A histidine flanked by phenylalanines and acidic side chains marks one β-sheet face of the target, large ribosomal subunit protein eL31 from Halobacterium salinarum.

Target sequence: SASEFDDRFVTVPLRDVTKVPSHERAGEAMNIIRQHLAKQFAVDEDAVRLDPSINDAVWSEGNNNPPRKLRVHAGSFAEDGETVVEADYEG

The binder is an antibody Fv that begins without a reliably predicted pose: VH: QVQLVQSGAEVKKPGASVKVSCKAFGYTFTSYYIHWVRQAPGQGLEWVGWIGRSGGVTRYAQKFQGRVTMTRDTSISTAYMELSRLRSDDTAVYYCARGSAFIIRGTLEYWGQGTMVTVSS VL: DIQMTQSPSSVSASVGDRVTIACQASQSIGSYLNWYQQRPGKAPQLLIYKASKLHSGVPSRFSGSGSGTDFTLTINSLQPEDFATYYCQQGSYGTATFGGGTKLEIK

Backbone model:
Amino acid sequence: SASEFDDRFVTVPLRDVTKVPSHERAGEAMNIIRQHLAKQFAVDEDAVRLDPSINDAVWSEGNNNPPRKLRVHAGSFAEDGETVVEADYEG
Amino acid sequence: QVQLVQSGAEVKKPGASVKVSCKAFGYTFTSYYIHWVRQAPGQGLEWVGWIGRSGGVTRYAQKFQGRVTMTRDTSISTAYMELSRLRSDDTAVYYCARGSAFIIRGTLEYWGQGTMVTVSS
Amino acid sequence: DIQMTQSPSSVSASVGDRVTIACQASQSIGSYLNWYQQRPGKAPQLLIYKASKLHSGVPSRFSGSGSGTDFTLTINSLQPEDFATYYCQQGSYGTATFGGGTKLEIK
């Protein structure tokens, strides 16, 4: 069968955060990251686990100024019969 | 204090199997991966594999695939590594180590004391 | 499979010296490189994680640097207790591959 792990270095574009009010942009960035990874790995958003380092990177300059893109290290694996995705801020 | 306590030394004949245990203290056992690493006398560290937080997922280094089985019993906070069809070059100290909560961050922060397995005729 | 190449395989140095140990990955591992110290007869101990972060209780004379494929462990002002073998280990791609080790002997 295929590998149990599917590790990738993924750059998530975050430009669409500008489509929400500035005070909501860090939260929207987190939504976009989760959605992007869920789509990339073909899983439900609930199956995406984001390491706190990603949240730290998104909020590092406050709620109004998330980065324009974020590079993450992400991998998928099976856990208890479900496919799960883990992601960490690559830096 | 996080502590991993391993079972005692074993002497085995070629062709036999060995099962090493690793009992965890001081943390939530099911929140972390457990890795196994071995070291032949005078040699470097060699990764054997890991078992996932729930015990339903394992990954083994290619050279051990088919001969190693890793399990865990969450009721007694204990992980196990069983190696079958032993050969003299399996003589080594076998360590368990606590991995991270995320497998993509493979940092081995806490190590057991090691279990010497000697394979000789 | 990711191969980890460590150099030198051994080094002799005096107390007070600066020692540098290199580690090279066969493909990019980002910053997911850990360093371990193993004293004779003892289990390895985590020294540095994520390339440059000191584990709790590790003296500041230890430092790590690098990203991608090339990494370095540096010991400034070598002490007698630093006599040990040092291992790098990649923590990416769902595995934990170790380098061959560097034995540090203190004159």
């Amino acid at each position: 069968s295929a590998s149990e792990f599917d590790d990738r270095f993924v750059t998530v574009p975050l430009r669409d955060v500008t489509k929400v009010p500035s005070h909501e942009r860090a939260g929207e960035a987190m939504n976009i990251i989760r959605q992007h990874l869920a789509k990339q790995f073909a899983v439900d958003e609930d199956a995406v686990r984001l390491d706190p380092s990603i949240n730290d990177a998104v909020w590092s300059e406050g709620n109004n100024n998330p980065p324009r893109k974020l590079r993450v290290h992400a991998g998928s694996f099976a856990e208890d019969g479900e496919t799960v995705v883990e992601a960490d801020y690559e830096g | 204090q996080v502590q991993l306590v391993q079972s005692g030394a074993e002497v085995k004949k070629p062709g036999a199997s060995v099962k090493v245990s690793c009992k965890a203290f001081g943390y939530t056992f099911t929140s972390y991966y457990i890795h196994w690493v071995r070291q032949a006398p005078g040699q470097g560290l060699e990764w054997v594999g890991w078992i996932g937080r729930s015990g339903g997922v394992t990954r083994y280094a290619q050279k051990f695939q088919g001969r190693v089985t890793m399990t865990r019993d969450t009721s007694i906070s204990t992980a196990y590594m069983e190696l079958s069809r032993l050969r003299s070059d399996d003589t080594a100290v076998y360590y368990c180590a606590r991995g991270s909560a995320f497998i993509i961050r493979g940092t081995l922060e806490y190590w057991g004391q090691g279990t010497m397995v000697t394979v000789s005729s | 499979d990711i191969q980890m190449t460590q150099s030198p395989s051994s080094v002799s140095a005096s107390v007070g010296d600066r020692v540098t140990i290199a580690c090279q990955a066969s493909q990019s591992i980002g910053s997911y490189l850990n360093w371990y110290q193993q004293r004779p007869g003892k289990a390895p101990q985590l020294l540095i994680y994520k390339a440059s972060k000191l584990h709790s209780g590790v003296p500041s004379r230890f430092s790590g640097s690098g990203s991608g494929t090339d990494f370095t462990l540096t010991i400034n002002s070598l002490q007698p207790e630093d006599f040990a073998t040092y291992y790098c280990q990649q923590g990416s791609y769902g595995t934990a591959t170790f380098g061959g080790g560097t034995k540090l002997e203190i004159k």

All structures and outcomes here come from computing and assessing models of the complex, and none is measured. HC and LC mark the binder's heavy and light chains, numbered sequentially rather than by an antibody scheme. Each variant is built on and compared with the parent sequence, the best design up to that point.

LC S92Q, in CDR-L3, ranks lower than the starting design. Neither version settles into a dependable pose, so contacts cannot explain the difference.

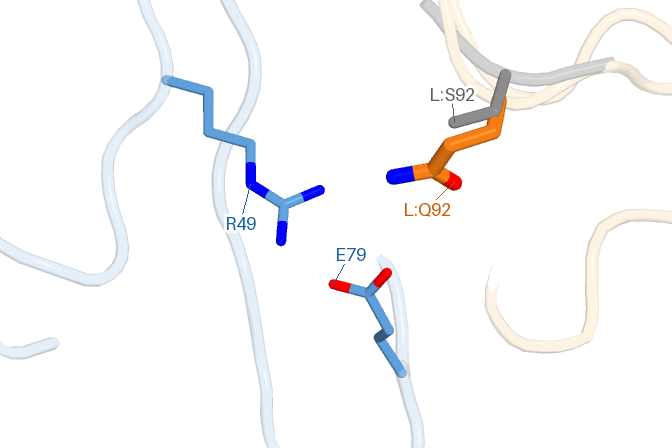
LC S92Q near target Arg49 and Glu79, with the old binder laid onto the new pose, the old side chain gray, the new one orange and target residues blue. In every panel, a dashed line is a polar contact in that particular model; only those that persist from model to model count as bonds in the text.

HC V57I, in CDR-H2, slightly improves predicted binding and is carried forward. The complex now has a defined pose, with the isoleucine against target Phe77 and Glu79. Its extra carbon may help it reach the aromatic ring.

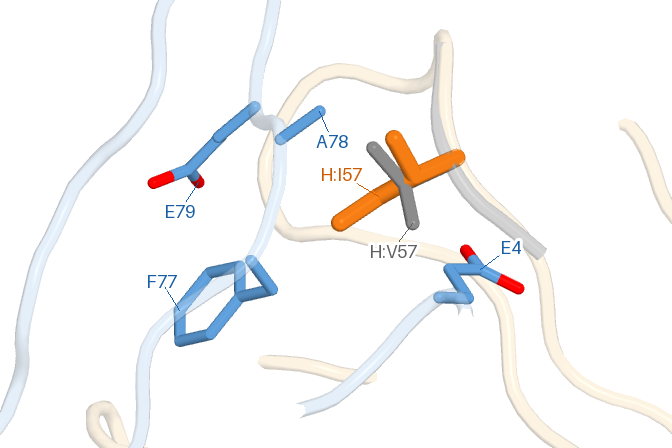
HC V57I with target Glu4, Phe77, Ala78 and Glu79.

With LC G30D, in CDR-L1, predicted binding is reduced. The glycine grazes target Phe9 and Glu90, whereas aspartate leaves the pose uncertain. Repulsion from the carboxylate of target Glu90 is a plausible cause.

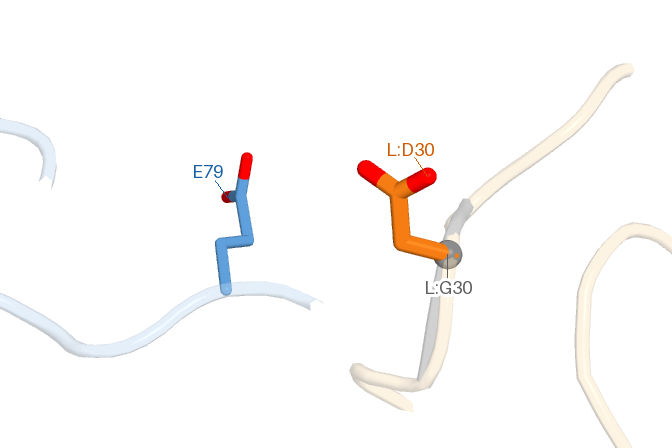
LC G30D near target Glu79, with the old binder laid onto the new pose.

HC I57K ranks lower. The isoleucine rests on target Phe77 and Glu79, but with lysine the binder cannot be placed reliably. Despite the nearby acid, this spot seems to suit a branched hydrocarbon better than a flexible, charged side chain.

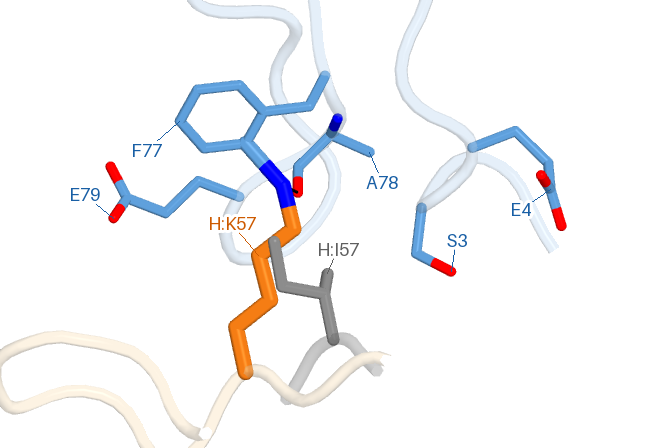
HC I57K with target Ser3, Glu4, Phe77, Ala78 and Glu79.

A variant combining HC S31N, HC G55S and LC S28Y ranks slightly higher and becomes the parent sequence. In CDR-L1, LC Tyr28 lies against target Phe9, which the serine only brushes. In CDR-H2, HC Ser55 meets and hydrogen-bonds to target Glu79, where glycine has no lasting contact. HC position 31, in CDR-H1, makes no consistent contact either way, and HC Ile57 leaves target Phe77. This variant alone cannot show which substitution matters.

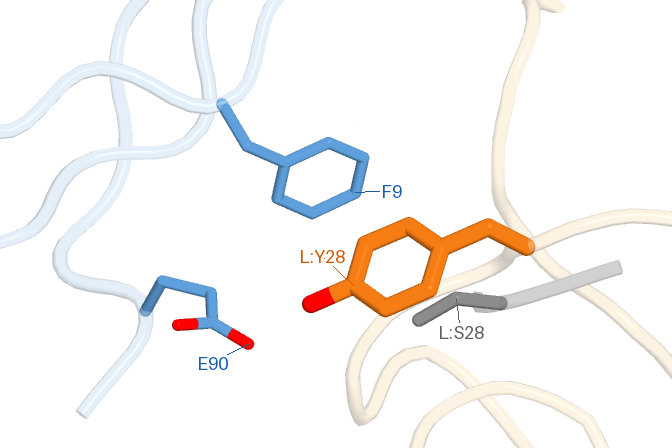
LC S28Y with target Phe9 and Glu90.

Together, HC Y33A, S54G and A101E improve predicted binding, and all three are kept. Alanine in CDR-H1 gives up the tyrosine's hydrogen bond to target Glu86. HC Gly54 comes into light contact with target Glu79 and Asp80, while HC position 101, in CDR-H3, skims target Glu86 before and after.

Nearby, HC Ser55 gains a backbone hydrogen bond to target Asp80. HC Ile104 settles onto target Gly75 and moves its backbone hydrogen bond from target His73 to Glu86, and HC Arg59 leaves target Phe5. The gain may reflect a reseating of the loops, with no single substitution clearly responsible.

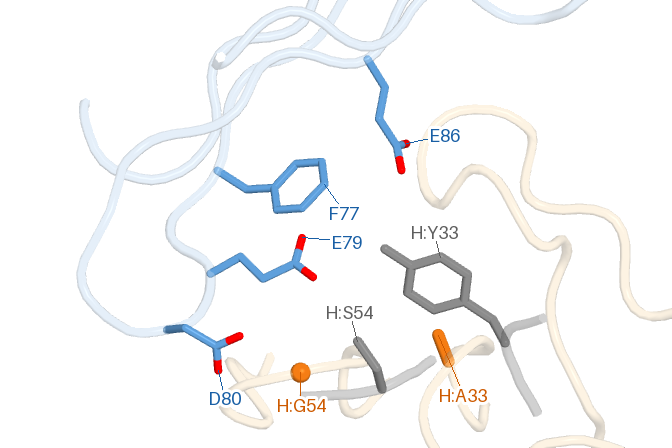
HC Y33A and S54G with target Phe77, Glu79, Asp80 and Glu86.

LC Y28W leaves predicted binding essentially unchanged, so tyrosine stays. Tryptophan still covers target Phe9 and leans on target Arg71 instead of hydrogen-bonding to it. Either aromatic ring appears to serve.

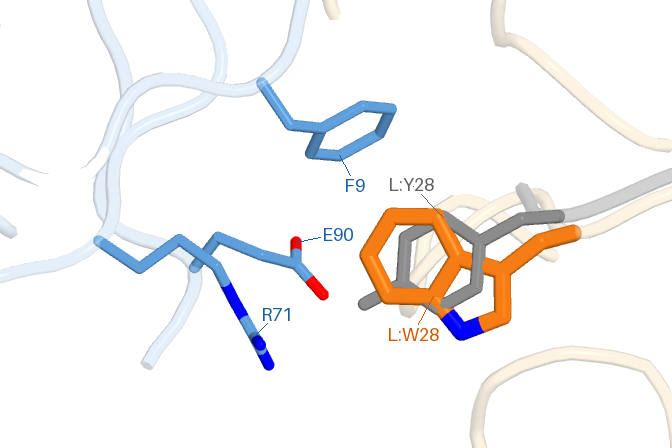
LC Y28W with target Phe9, Arg71 and Glu90.

The reversion LC Y28S reduces predicted binding. Serine loses both the packing against target Phe9 and the hydrogen bond to target Arg71, presumably because it is too short. Several HC contacts also shift. Made alone, this substitution supports a contribution from the tyrosine itself.

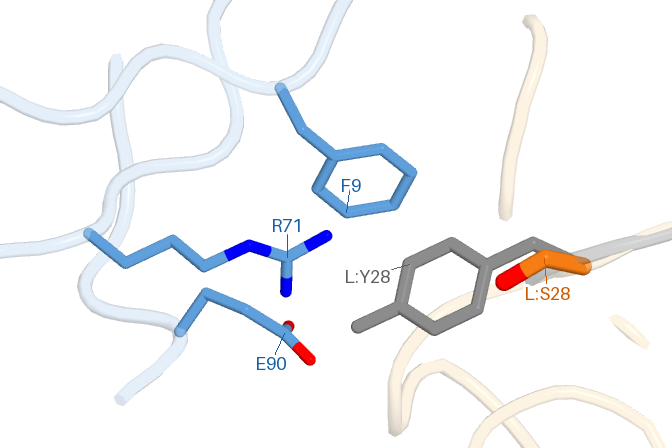
LC Y28S with target Phe9, Arg71 and Glu90.

Pairing HC S55N with LC Y28S gives a variant that ranks lower. HC Asn55 still bonds to the backbone of target Asp80 but loses the bond from its own backbone. LC Ser28 hardly reaches target Phe9 and makes no bond to Arg71, while HC Ile104 disengages from target Glu86 and Ala87. Since LC Y28S is unfavorable alone, the asparagine's share is unclear.

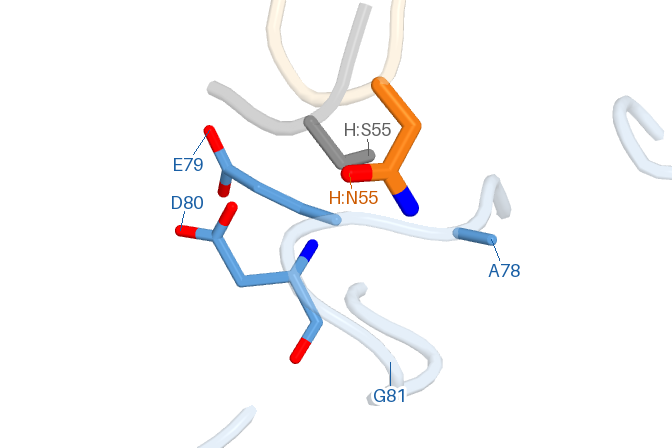
HC S55N with target Ala78, Glu79, Asp80 and Gly81.

HC T107I with LC S92V ranks higher, and both join the parent sequence. HC position 107, in CDR-H3, has no persistent target contact in either form. LC Ser92 only skirts target Asp7, Phe9 and His73, whereas valine sits against His73, although LC Tyr32 loses its hydrogen bond to that ring. Better nonpolar packing is a likely explanation, but the pair does not separate the two effects.

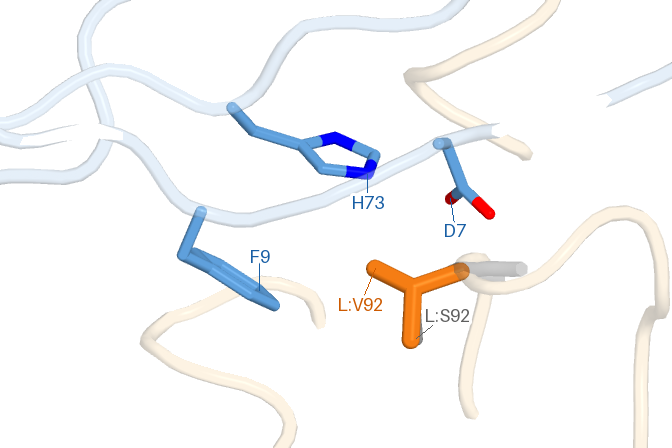
LC S92V with target Asp7, Phe9 and His73.

After HC G54S, predicted binding is about the same, and glycine is retained. Serine turns faint contacts with target Glu79 and Asp80 into hydrogen bonds. However, HC Ser55 loses its backbone bond to target Asp80, HC Arg105 its salt bridge to target Asp88, and LC Tyr93 its packing against target Phe9. The gains and losses may cancel.

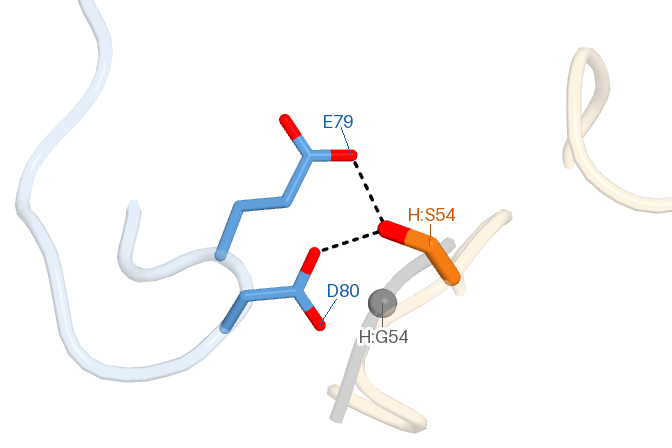
HC G54S with target Glu79 and Asp80.

HC G106S, in CDR-H3, improves predicted binding and is adopted. Neither residue holds a contact with the target, so the effect looks indirect, perhaps through a less flexible loop. LC Tyr32 regains its hydrogen bond to target His73 while losing packing against Asp88, and LC Val92 now also reaches target Phe9.

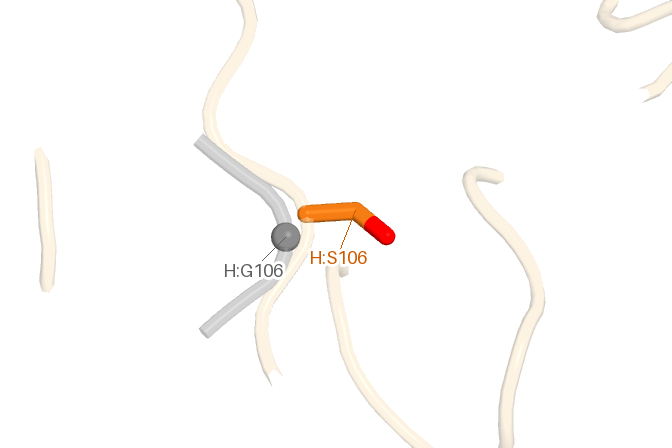
HC G106S, with no target residue close enough to be drawn.

The combination of HC S55N, LC Y28L and LC S31Y ranks lower. HC Asn55 adds packing against target Glu79 but loses the bond to the backbone of Asp80. LC Leu28 only grazes target Phe9 and gives up Arg71. LC Tyr31 lies against target Glu90 and Gly91 without the serine's hydrogen bonds to Glu90. The salt bridge from HC Arg53 to target Glu79 also disappears. Any of these losses could contribute.

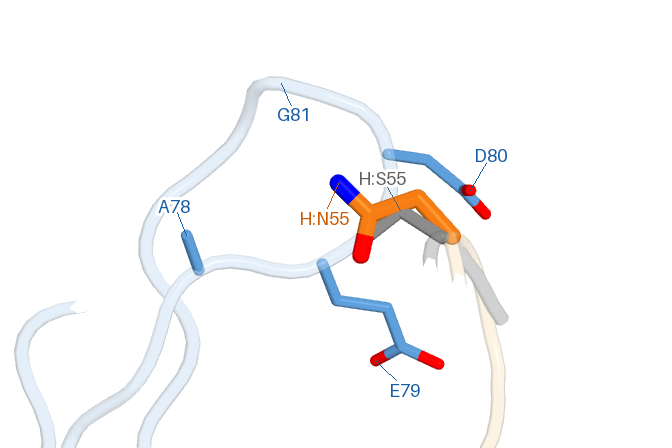
HC S55N with target Ala78, Glu79, Asp80 and Gly81.

LC S31H ranks about level with the parent sequence and is not kept. Histidine preserves the hydrogen bonds to target Glu90 and adds packing and a hydrogen bond at target Gly91. Losses elsewhere, including the bond from LC Tyr32 to target His73, may offset this extra reach.

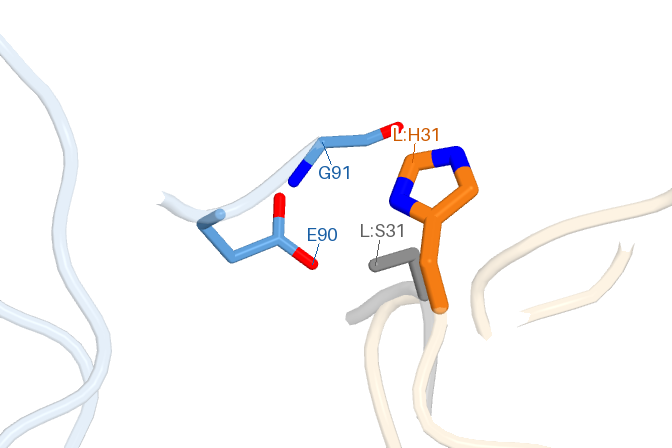
LC S31H with target Glu90 and Gly91.

With HC I103L, in CDR-H3, predicted binding is improved, and leucine is carried forward. It keeps the isoleucine's contact with target Phe77 and its backbone hydrogen bond to target Glu86, while both it and HC Ile104 come away from target Phe5. These contacts do not explain the gain, though leucine's different branching may fit the loop more comfortably.

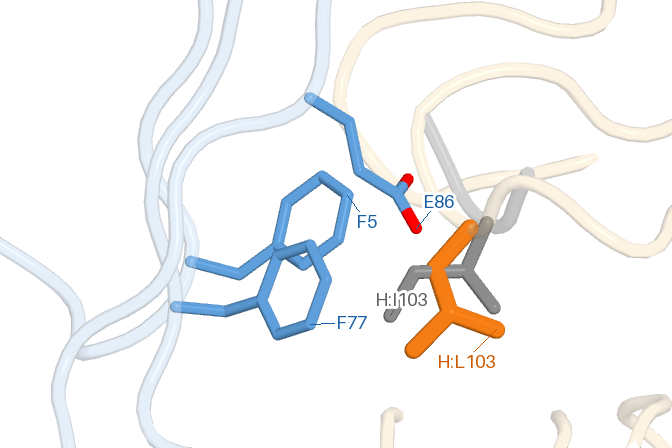
HC I103L with target Phe5, Phe77 and Glu86.

The reversion LC V92S ranks lower. Valine's packing against target Phe9 and His73 gives way to glancing contacts with Asp7 and His73, and several HC contacts rearrange. This isolates a benefit from valine, probably because its compact nonpolar side chain fits against both rings.

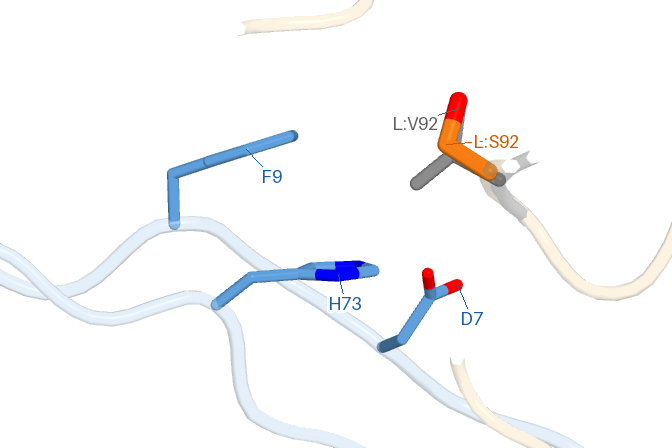
LC V92S with target Asp7, Phe9 and His73.

The best design overall is the variant that introduces HC I103L: VH: QVQLVQSGAEVKKPGASVKVSCKAFGYTFTNYAIHWVRQAPGQGLEWVGWIGRGSGITRYAQKFQGRVTMTRDTSISTAYMELSRLRSDDTAVYYCARGSEFLIRSILEYWGQGTMVTVSS VL: DIQMTQSPSSVSASVGDRVTIACQASQYIGSYLNWYQQRPGKAPQLLIYKASKLHSGVPSRFSGSGSGTDFTLTINSLQPEDFATYYCQQGVYGTATFGGGTKLEIK

It carries HC S31N, Y33A, S54G, G55S, V57I, A101E, I103L, G106S and T107I, plus LC S28Y and S92V. It ranks far higher than the starting design, and its interface is predicted with confidence.

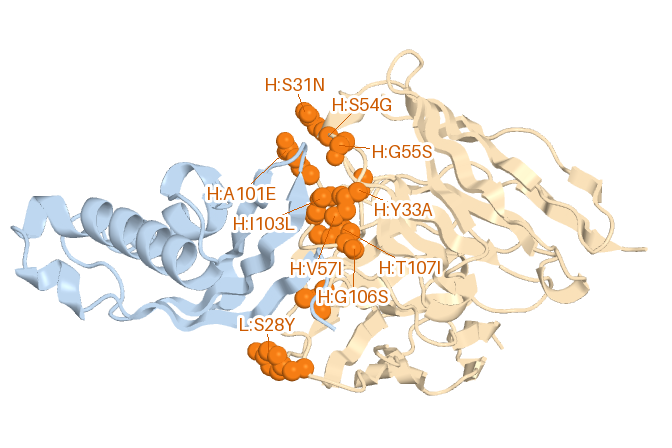
The whole final complex, with the target pale blue, the binder pale orange and side chains that differ from the start as orange spheres.

On this target, the predictions favor nonpolar cover for the exposed sheet, with polar partners for the surrounding acids. CDR-H3 supplies the center: HC Phe102 lies over target Arg49, Leu50, Asp51 and Glu86, HC Leu103 meets target Phe77, and HC Ile104 covers target His73, Gly75 and Ala87, while the loop's backbone bonds to target Glu86. HC Trp50 and Arg59 rest on target Phe5. Salt bridges join HC Arg53 to target Glu79 and Glu86, HC Arg105 to target Asp51 and Asp88, and LC Lys50 to target Asp88. Of these binder positions only HC 103 is varied, so the others' importance is inferred from the model.

The clearest predicted preferences are an aromatic ring at LC 28 for target Phe9 and Arg71, valine at LC 92 for target Phe9 and His73, leucine at HC 103, and serine at the noncontacting HC 106. More tentatively, the models favor serine at HC 55 beside target Asp80, and serine or histidine at LC 31 to hydrogen-bond with target Glu90. They disfavor serine at LC 28, serine or glutamine at LC 92, aspartate at LC 30 and lysine at HC 57. Extra hydrogen bonds at the rim bring no predicted gain where established contacts are lost in exchange.